# Mutating a minibinder against a thioredoxin domain-containing protein

The target was a thioredoxin domain-containing protein from Flavobacteriaceae.

Target sequence: MINKVLLLFLGFSLISGEVSDKEVSIENKNSVEILLGEFTQADLEKAPHSRWFTPAYENYKPKKEALKTIKKNIHDYEILMFMGTWCGDSRYEVPKFFKLLDEVNFDRKNLKNIAVNRAKKAPGDLDKEYKIHRVPTIIFMKDGKEVNRFVEYSIESLEEDIAKIVKGKKYTDPYSK

Starting binder sequence: QPLSDDEYYARYRAVKEALEALLDEAEGDEESTFMIRELEFELDEEYDRFDEERAEARARRAQ

Predicted structure:
Amino acid sequence: MINKVLLLFLGFSLISGEVSDKEVSIENKNSVEILLGEFTQADLEKAPHSRWFTPAYENYKPKKEALKTIKKNIHDYEILMFMGTWCGDSRYEVPKFFKLLDEVNFDRKNLKNIAVNRAKKAPGDLDKEYKIHRVPTIIFMKDGKEVNRFVEYSIESLEEDIAKIVKGKKYTDPYSK
Amino acid sequence: QPLSDDEYYARYRAVKEALEALLDEAEGDEESTFMIRELEFELDEEYDRFDEERAEARARRAQ
Repeated sequence: MINKVLLLFLGFSLISGEVSDKEVSIENKNSVEILLGEFTQADLEKAPHSRWFTPAYENYKPKKEALKTIKKNIHDYEILMFMGTWCGDSRYEVPKFFKLLDEVNFDRKNLKNIAVNRAKKAPGDLDKEYKIHRVPTIIFMKDGKEVNRFVEYSIESLEEDIAKIVKGKKYTDPYSK
Repeated sequence: QPLSDDEYYARYRAVKEALEALLDEAEGDEESTFMIRELEFELDEEYDRFDEERAEARARRAQ
């Protein structure tokens, strides 16, 4: 079982020709192209990040019922998002999240976004304070207290998961225990 | 036929879930943990190449 999936990954990488430069360390690859620290949506809308941000944002069509629930309930929250511009899950989910916030006119004064390095460390140990082990992580707070969080990937869809969170329904992220 | 964004992401998730399961099995084995984290790095690099190809295709259609 594990070997089948691992073989598919290795075959994919070998076909791409990636193997030829294996001496490049992971640290050499995270210096120039990644964001670190607090950022805004505008930082992702320009090069080099617009390359992945803009298509995902434009192509996303949230389900109408979930969007209505989000619009009704999200404005009572403060939101803290951790993400990595190097992370495939973040590149998939974060543009969609920003589109949801645009569609409902969420007040960006109540949003803080923090980009982390490949070790998922944030400036000022914010990753430790909020127990960030995976990205993206989107924390929904009321009166400075965490109500719930979205972690890494959706159970149903991004908009359906967020709708459950902001409506106050029971929601358990994939890694909660 | 090129994969859609959702189809490619589903494949990315399947590989990542397998790598995370291997990390759980490798608990306490530093050599295995290092190798699996290198594969996670390579997985994100392949996703970056997919993003690059998608951006180039989009630019050509807008011409």

All structures and binding effects described here were predicted by computer, and none was measured in a laboratory.

The first mutant, R13L, ranked far worse than the starting sequence. In the binder's first helix, R13 had formed salt bridges with the target's D89 and E152 while resting against its Y153. Leucine is shorter and uncharged, with nothing to offer two acidic side chains, and the mutant could not be placed on the target with confidence. The lost charge pairing was the likely cause, and the starting design remained the parent sequence.

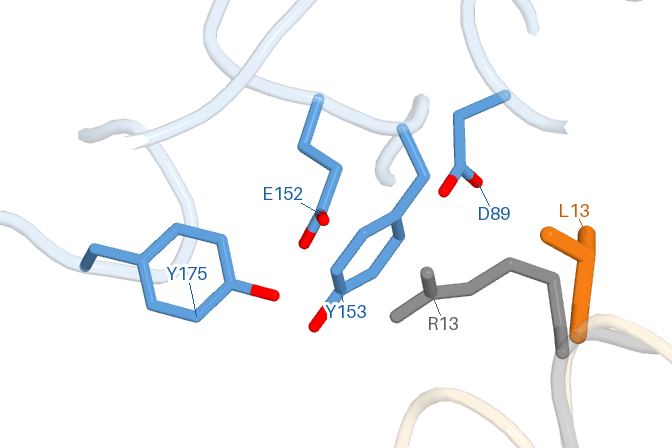
R13L overlaid on the parent's pose, with the old side chain in gray, the new one in orange, and target residues D89, E152, Y153 and Y175 in blue. Each close-up shows one of several predicted models, with close polar atoms joined by dashes; the text counts only contacts that most of the models share.

E42Q, in the second helix, left predicted affinity about the same. The binder's glutamate had lain against the target's F9, and glutamine did likewise. The two side chains have nearly the same shape, so this contact apparently did not need a negative charge. The mutation was not kept.

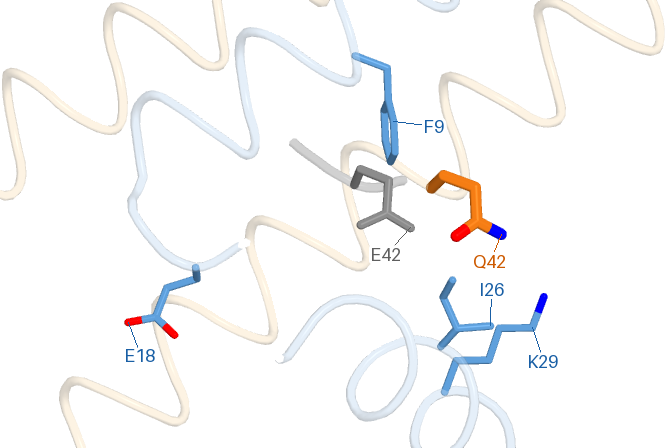
E42Q with target residues F9, E18, I26 and K29.

R54G scored about level with the parent sequence and was also set aside. Glycine gave up the contact between this second-helix position and the target's P55. The binder also lost the contact of E42 with target F9 and the salt bridge from R58 to target E58, while its V15, L19 and L22 picked up the target's I15, L8 and K4, respectively. These gains and losses may have roughly cancelled.

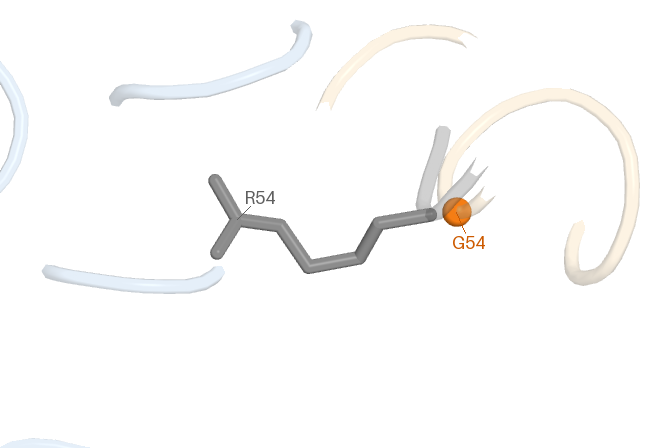
R54G, with the parent binder overlaid on the mutant's pose.

Predicted affinity fell with A55S. This second-helix alanine had sat against the target's R51, and serine kept that contact while adding a hydrogen bond to the same residue's backbone. However, the binder shifted, and its E52 and R58 lost their salt bridges to target R51 and E58. The extra hydrogen bond seemed not to make up for the rearrangement.

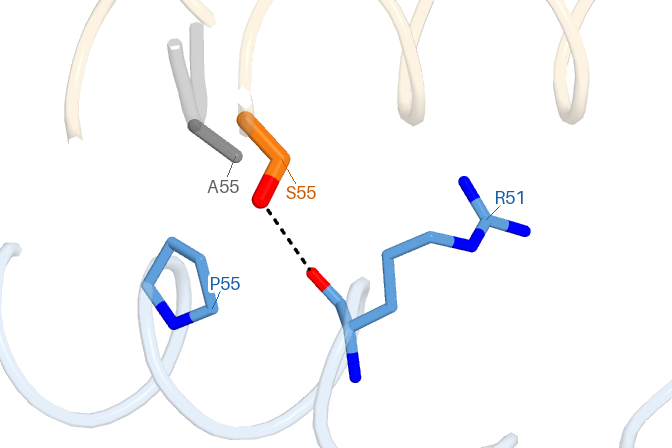
A55S beside target residues R51 and P55.

E46A made little difference to the ranking. In the second helix, E46 had touched the target's F12 and hydrogen-bonded to its S16, but had also sat near the like charge of target E18. Alanine made no lasting contact, and binder E52 stopped packing against target R51. Relief from repulsion may have offset the lost interactions. The parent sequence stayed as it was.

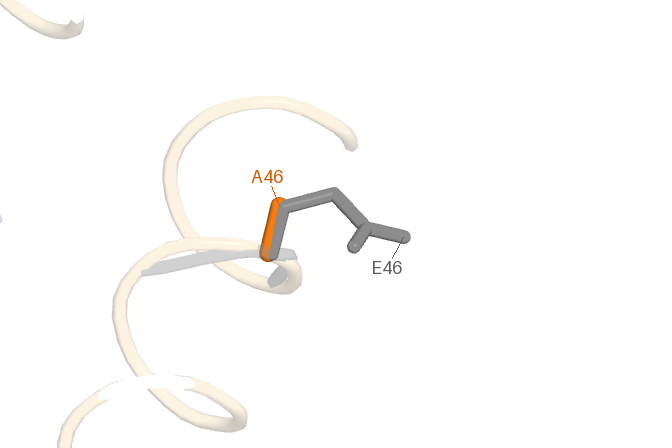
E46A, with the parent binder superimposed on the mutant's pose.

The double mutant E42H+D51W scored far below the parent sequence. Both positions lay in the second helix. Histidine lost the contact with target F9. Binder D51 had leaned on target W52 and formed a salt bridge with target R91, whereas tryptophan spread across the target's W52, P55 and A56 without that charge pair. The binder moved, and its E46 and A55 parted from target F12 and R51. Trading a salt bridge for bulk was a plausible cause, though neither mutation was tested alone.

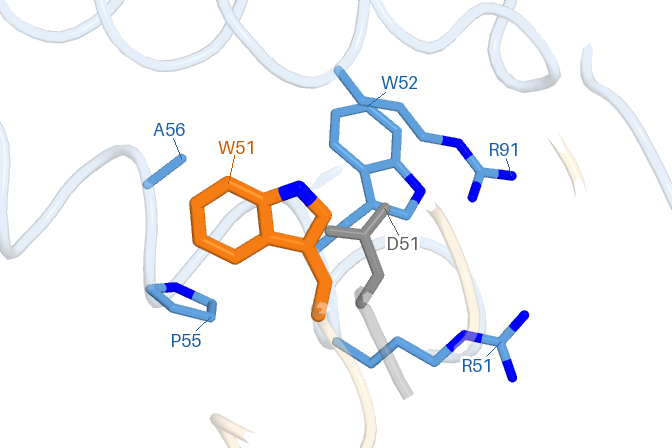
D51W among target residues R51, W52, P55, A56 and R91.

D6W+E52Q ranked worse than the parent sequence. Near the start of the first helix, D6 had hydrogen-bonded to the target's Y92, which tryptophan only grazed. In the second helix, glutamine still lay against target R51 but could not reproduce the glutamate's salt bridge to it. The bridge from binder R58 to target E58 disappeared too. Each mutation removed a polar interaction, and either could have contributed to the decline.

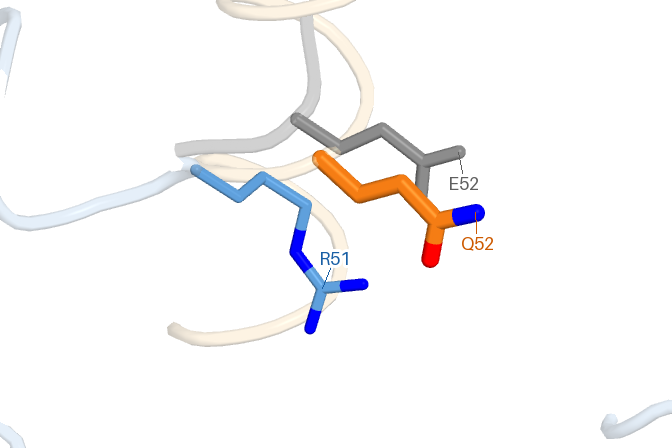
E52Q next to target residue R51.

With R13M+E25I, predicted affinity fell sharply, and no reliable bound arrangement emerged. Binder E25, in the first helix, had made no stable contact with the target, whereas R13 had paired with the target's D89 and E152. Methionine is long and flexible but has no charge. An effect of E25I could not be excluded, yet the resemblance to R13L pointed toward the missing arginine.

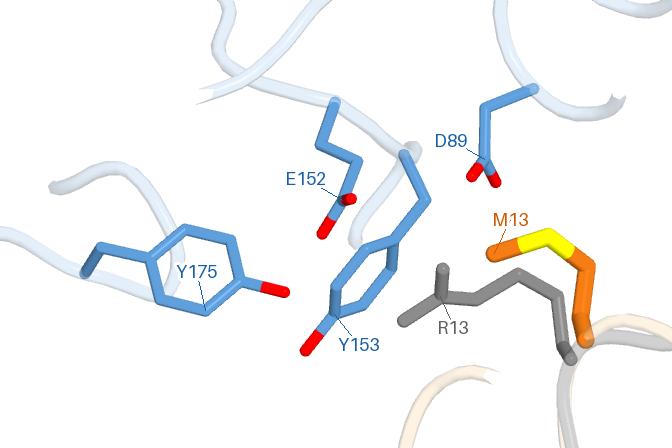
R13M overlaid on the parent's pose, with target residues D89, E152, Y153 and Y175.

Y9H+E20D ranked better than the parent sequence. Both mutations put smaller side chains in the first helix. Histidine preserved the tyrosine's hydrogen bond to target D89 and its contact with target Y92, although it no longer packed against D89. Aspartate preserved the salt bridge to target R134, despite lying near the negative charge of target E152. Elsewhere, binder D5 gained a hydrogen bond to target N59 and binder Y8 reached target S16, while binder E52 lost its bridge to target R51.

The smaller residues may have let the helix settle more favorably while holding the same polar partners, but the gain could not be assigned to either one. Both were carried forward in the new parent sequence.

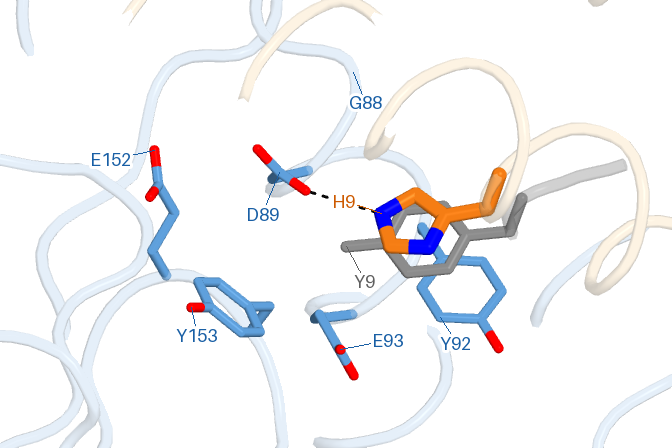
Y9H with target residues G88, D89, Y92, E93, E152 and Y153.

R13Y scored far below this new parent. The binder's arginine had still been bridging the target's D89 and E152 and lying against its Y153, and with tyrosine there was no confidently modelled complex. Tyrosine can both pack and donate a hydrogen bond, yet it failed as leucine and methionine had. All three lack a positive charge, which suggested that this acidic patch called for one.

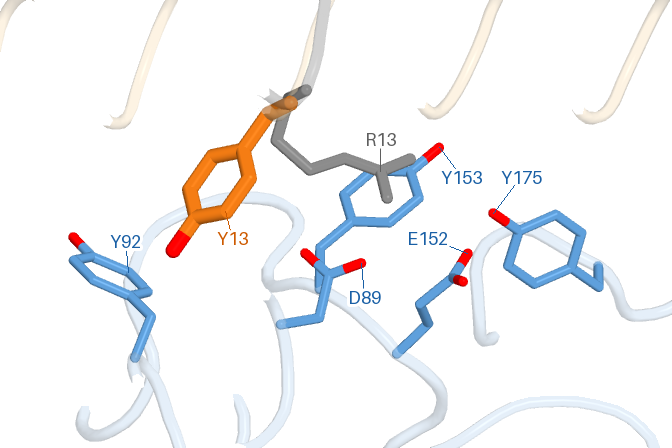
R13Y placed on the parent's pose, with target residues D89, Y92, E152, Y153 and Y175.

Predicted affinity held roughly steady with Y47Q, which was not retained. Glutamine lay against the target's G88 as the second-helix tyrosine had, so the ring appeared dispensable. Around it, binder D44 exchanged a hydrogen bond to the backbone of target G88 for a salt bridge with target R118. Binder E52 regained its bridge to target R51 and binder R54 met target A56, but the binder's K16 and D48 lost bridges to target D89 and R51.

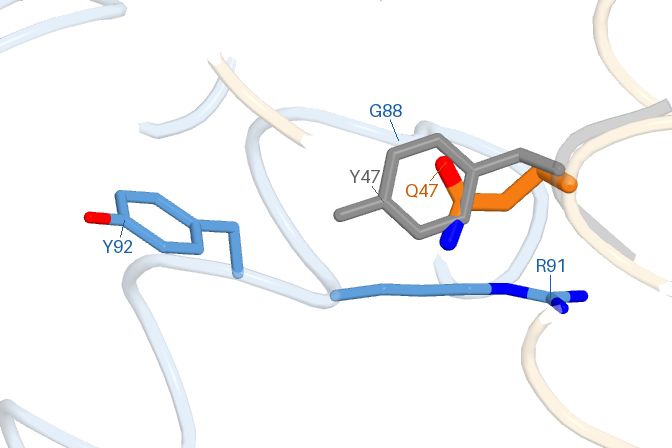
Y47Q near target residues G88, R91 and Y92.

L43F+E46Q ranked far worse than the parent sequence. In the second helix, L43 had nestled against the target's F9 and F12, and E46 had also touched F12. Neither replacement held a stable contact. The binder shifted, bringing its D44 against target W86 and its D48 into a salt bridge with target R118, while its D5, Y8 and R11 lost target N59, S16 and I15. Since E46A had been tolerated earlier, a poor fit of the larger phenylalanine was a reasonable suspicion, though an unproven one.

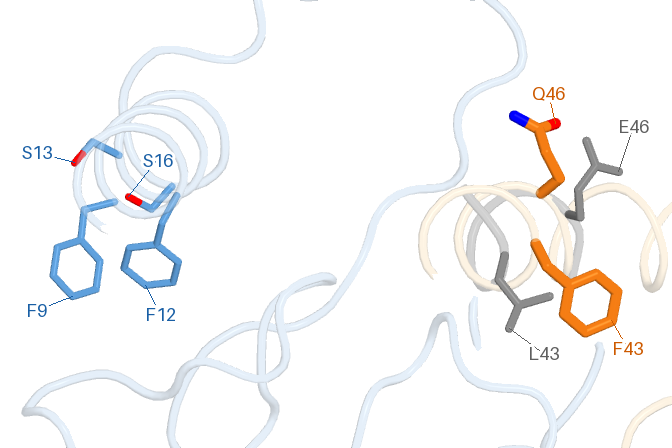
L43F and E46Q with target residues F9, F12, S13 and S16.

Predicted affinity rose with D5E. At the start of the first helix, aspartate had hydrogen-bonded to the target's N59. Glutamate, which carries the same charge on a chain one carbon longer, rested against the target's Y92 instead. The added reach probably gave it a better fit on this aromatic residue, which the binder's D6 and H9 also engaged. D5E joined Y9H and E20D in the parent sequence.

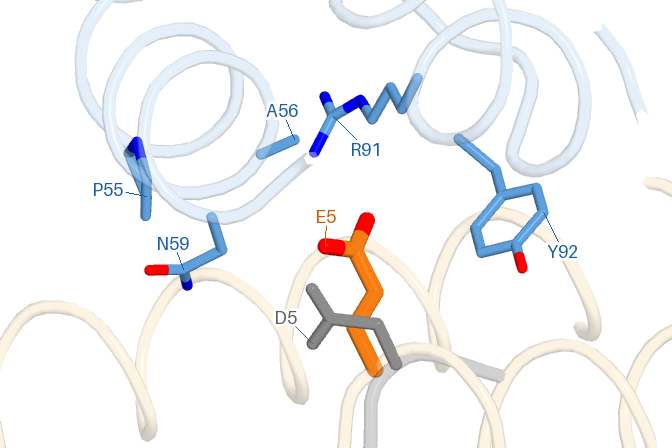
D5E with target residues P55, A56, N59, R91 and Y92.

E46K+E53D scored far below the updated parent. These second-helix mutations removed the contact of E46 with target F12 and the glancing touch of E53 on target V19. The binder changed position, its E5 left target Y92, and its Y8 and L43 both came away from target F12. Lysine might have seemed a good match for the target's E18, which had been nearby in the starting design, but it found no steady partner. The wider disruption probably mattered more than the direct losses, although which mutation caused it was unclear.

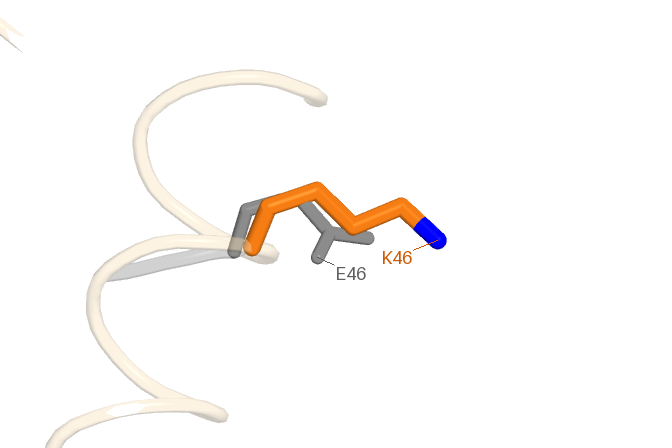
E46K, with the parent binder laid over the mutant's pose.

L22M+D51Q brought a large fall in predicted affinity. In the first helix, L22 had touched the target's M1, whereas methionine only brushed its L8. Glutamine at binder position 51 stayed against target W52 but lost the salt bridge to target R91. The binder's E5 and A55 also lost their contacts with target Y92 and R51. As with D51W, removing this charge coincided with a steep decline, suggesting that the bridge mattered, though both mutants carried a second change.

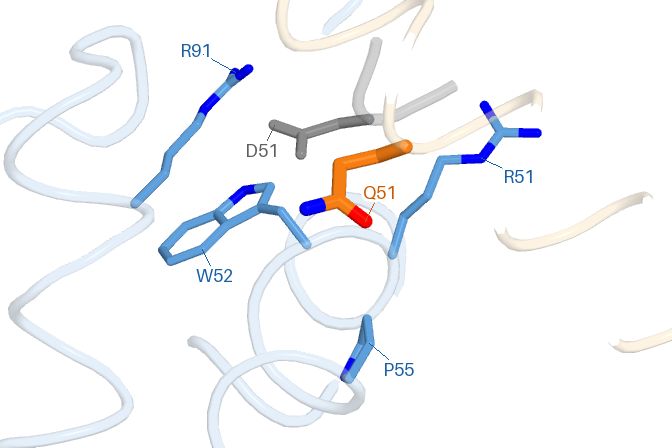
D51Q beside target residues R51, W52, P55 and R91.

A21E ranked about even with the parent sequence and was not adopted. Neither alanine nor glutamate at this first-helix position made a persistent contact with the target, which probably explained why a new charge was tolerated. Elsewhere, the binder's L22 and L43 gained contacts with target I2 and F9, and its D44 lost one with target C87.

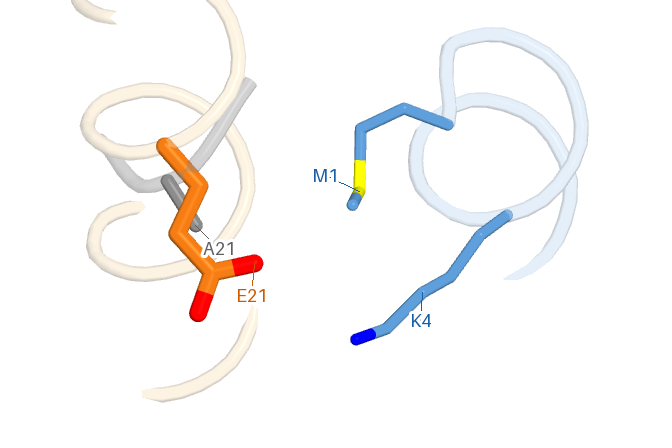
A21E with target residues M1 and K4.

R11V+E45G ranked far worse than the parent sequence. In the first helix, R11 had lain against target I15, and valine touched target F12 instead. In the second, glycine erased the salt bridge from E45 to target R118, while binder F41 gained a contact with target N30. The lost bridge may have been costly. Glycine and valine also favor helices less than the residues they replaced, so either mutation could have played a part.

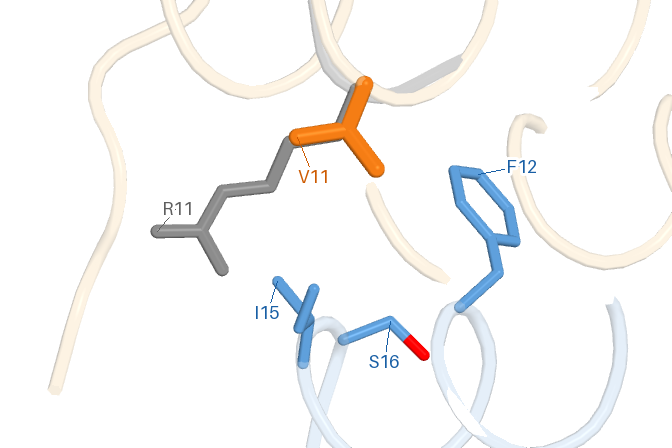
R11V near target residues F12, I15 and S16.

L22P+D48E scored below the parent sequence. Proline kept the contact with target M1, although it lacks the backbone hydrogen needed for regular helical bonding and may have strained the first helix. In the second helix, glutamate still lay against target R91 but no longer formed the aspartate's salt bridge, perhaps because the longer chain misplaced the charge. Binder E45 also lost its bridge to target R118, while binder D20 was no longer close to the like charge of target E152. The two mutations' effects could not be separated.

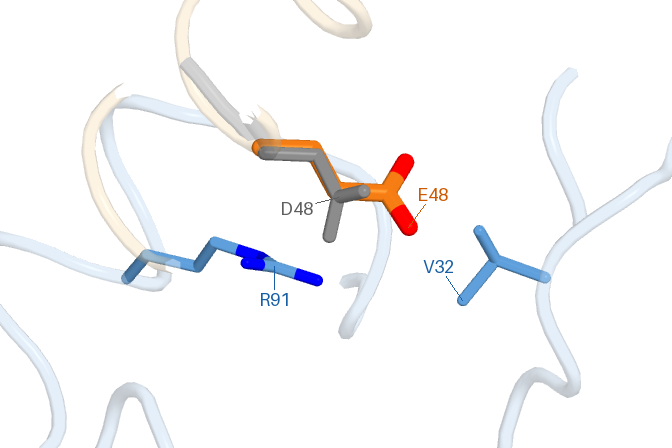
D48E with target residues V32 and R91.

The best design overall was D5E+Y9H+E20D. It ranked far better than the starting sequence, and its interface was predicted with confidence.

Final binder sequence: QPLSEDEYHARYRAVKEALDALLDEAEGDEESTFMIRELEFELDEEYDRFDEERAEARARRAQ

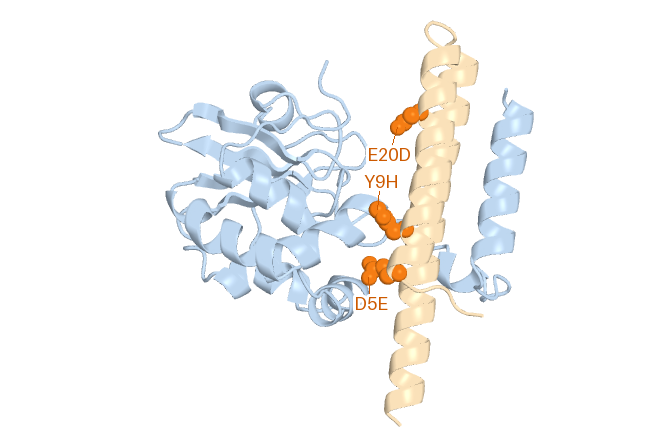
The final complex, with the target in pale blue, the binder in pale orange, and the side chains changed by D5E, Y9H and E20D as orange spheres.

Most clearly, the predictions favored arginine at binder position 13, facing the target's acidic D89 and E152 with binder K16 alongside. Every mutant with an uncharged residue there ranked far worse. The improvements came along the same helix, from modest changes in size: glutamate at position 5 against target Y92 and, as a pair, histidine at 9 bonding to target D89 with aspartate at 20 bridging to target R134.

On the second helix, the predictions favored acidic side chains facing the target's arginines, with binder D48 and D51 at target R91 and binder E45 at target R118. They also favored keeping binder L43 against target F12. These preferences were less certain because they came from double mutants. Alanine was preferred to serine at binder position 55, while A21E, E42Q, E46A, Y47Q and R54G were each tolerated without a clear gain.

By these predictions, the changes to avoid were neutralizing the central charge pairs and introducing bulky aromatics where smaller residues already fitted. Proline at binder position 22, glycine at 45 and lysine at 46 also deserved caution, as each appeared in a poorer double mutant. Every mutant that shifted the binder's position ranked worse, even when it made new contacts.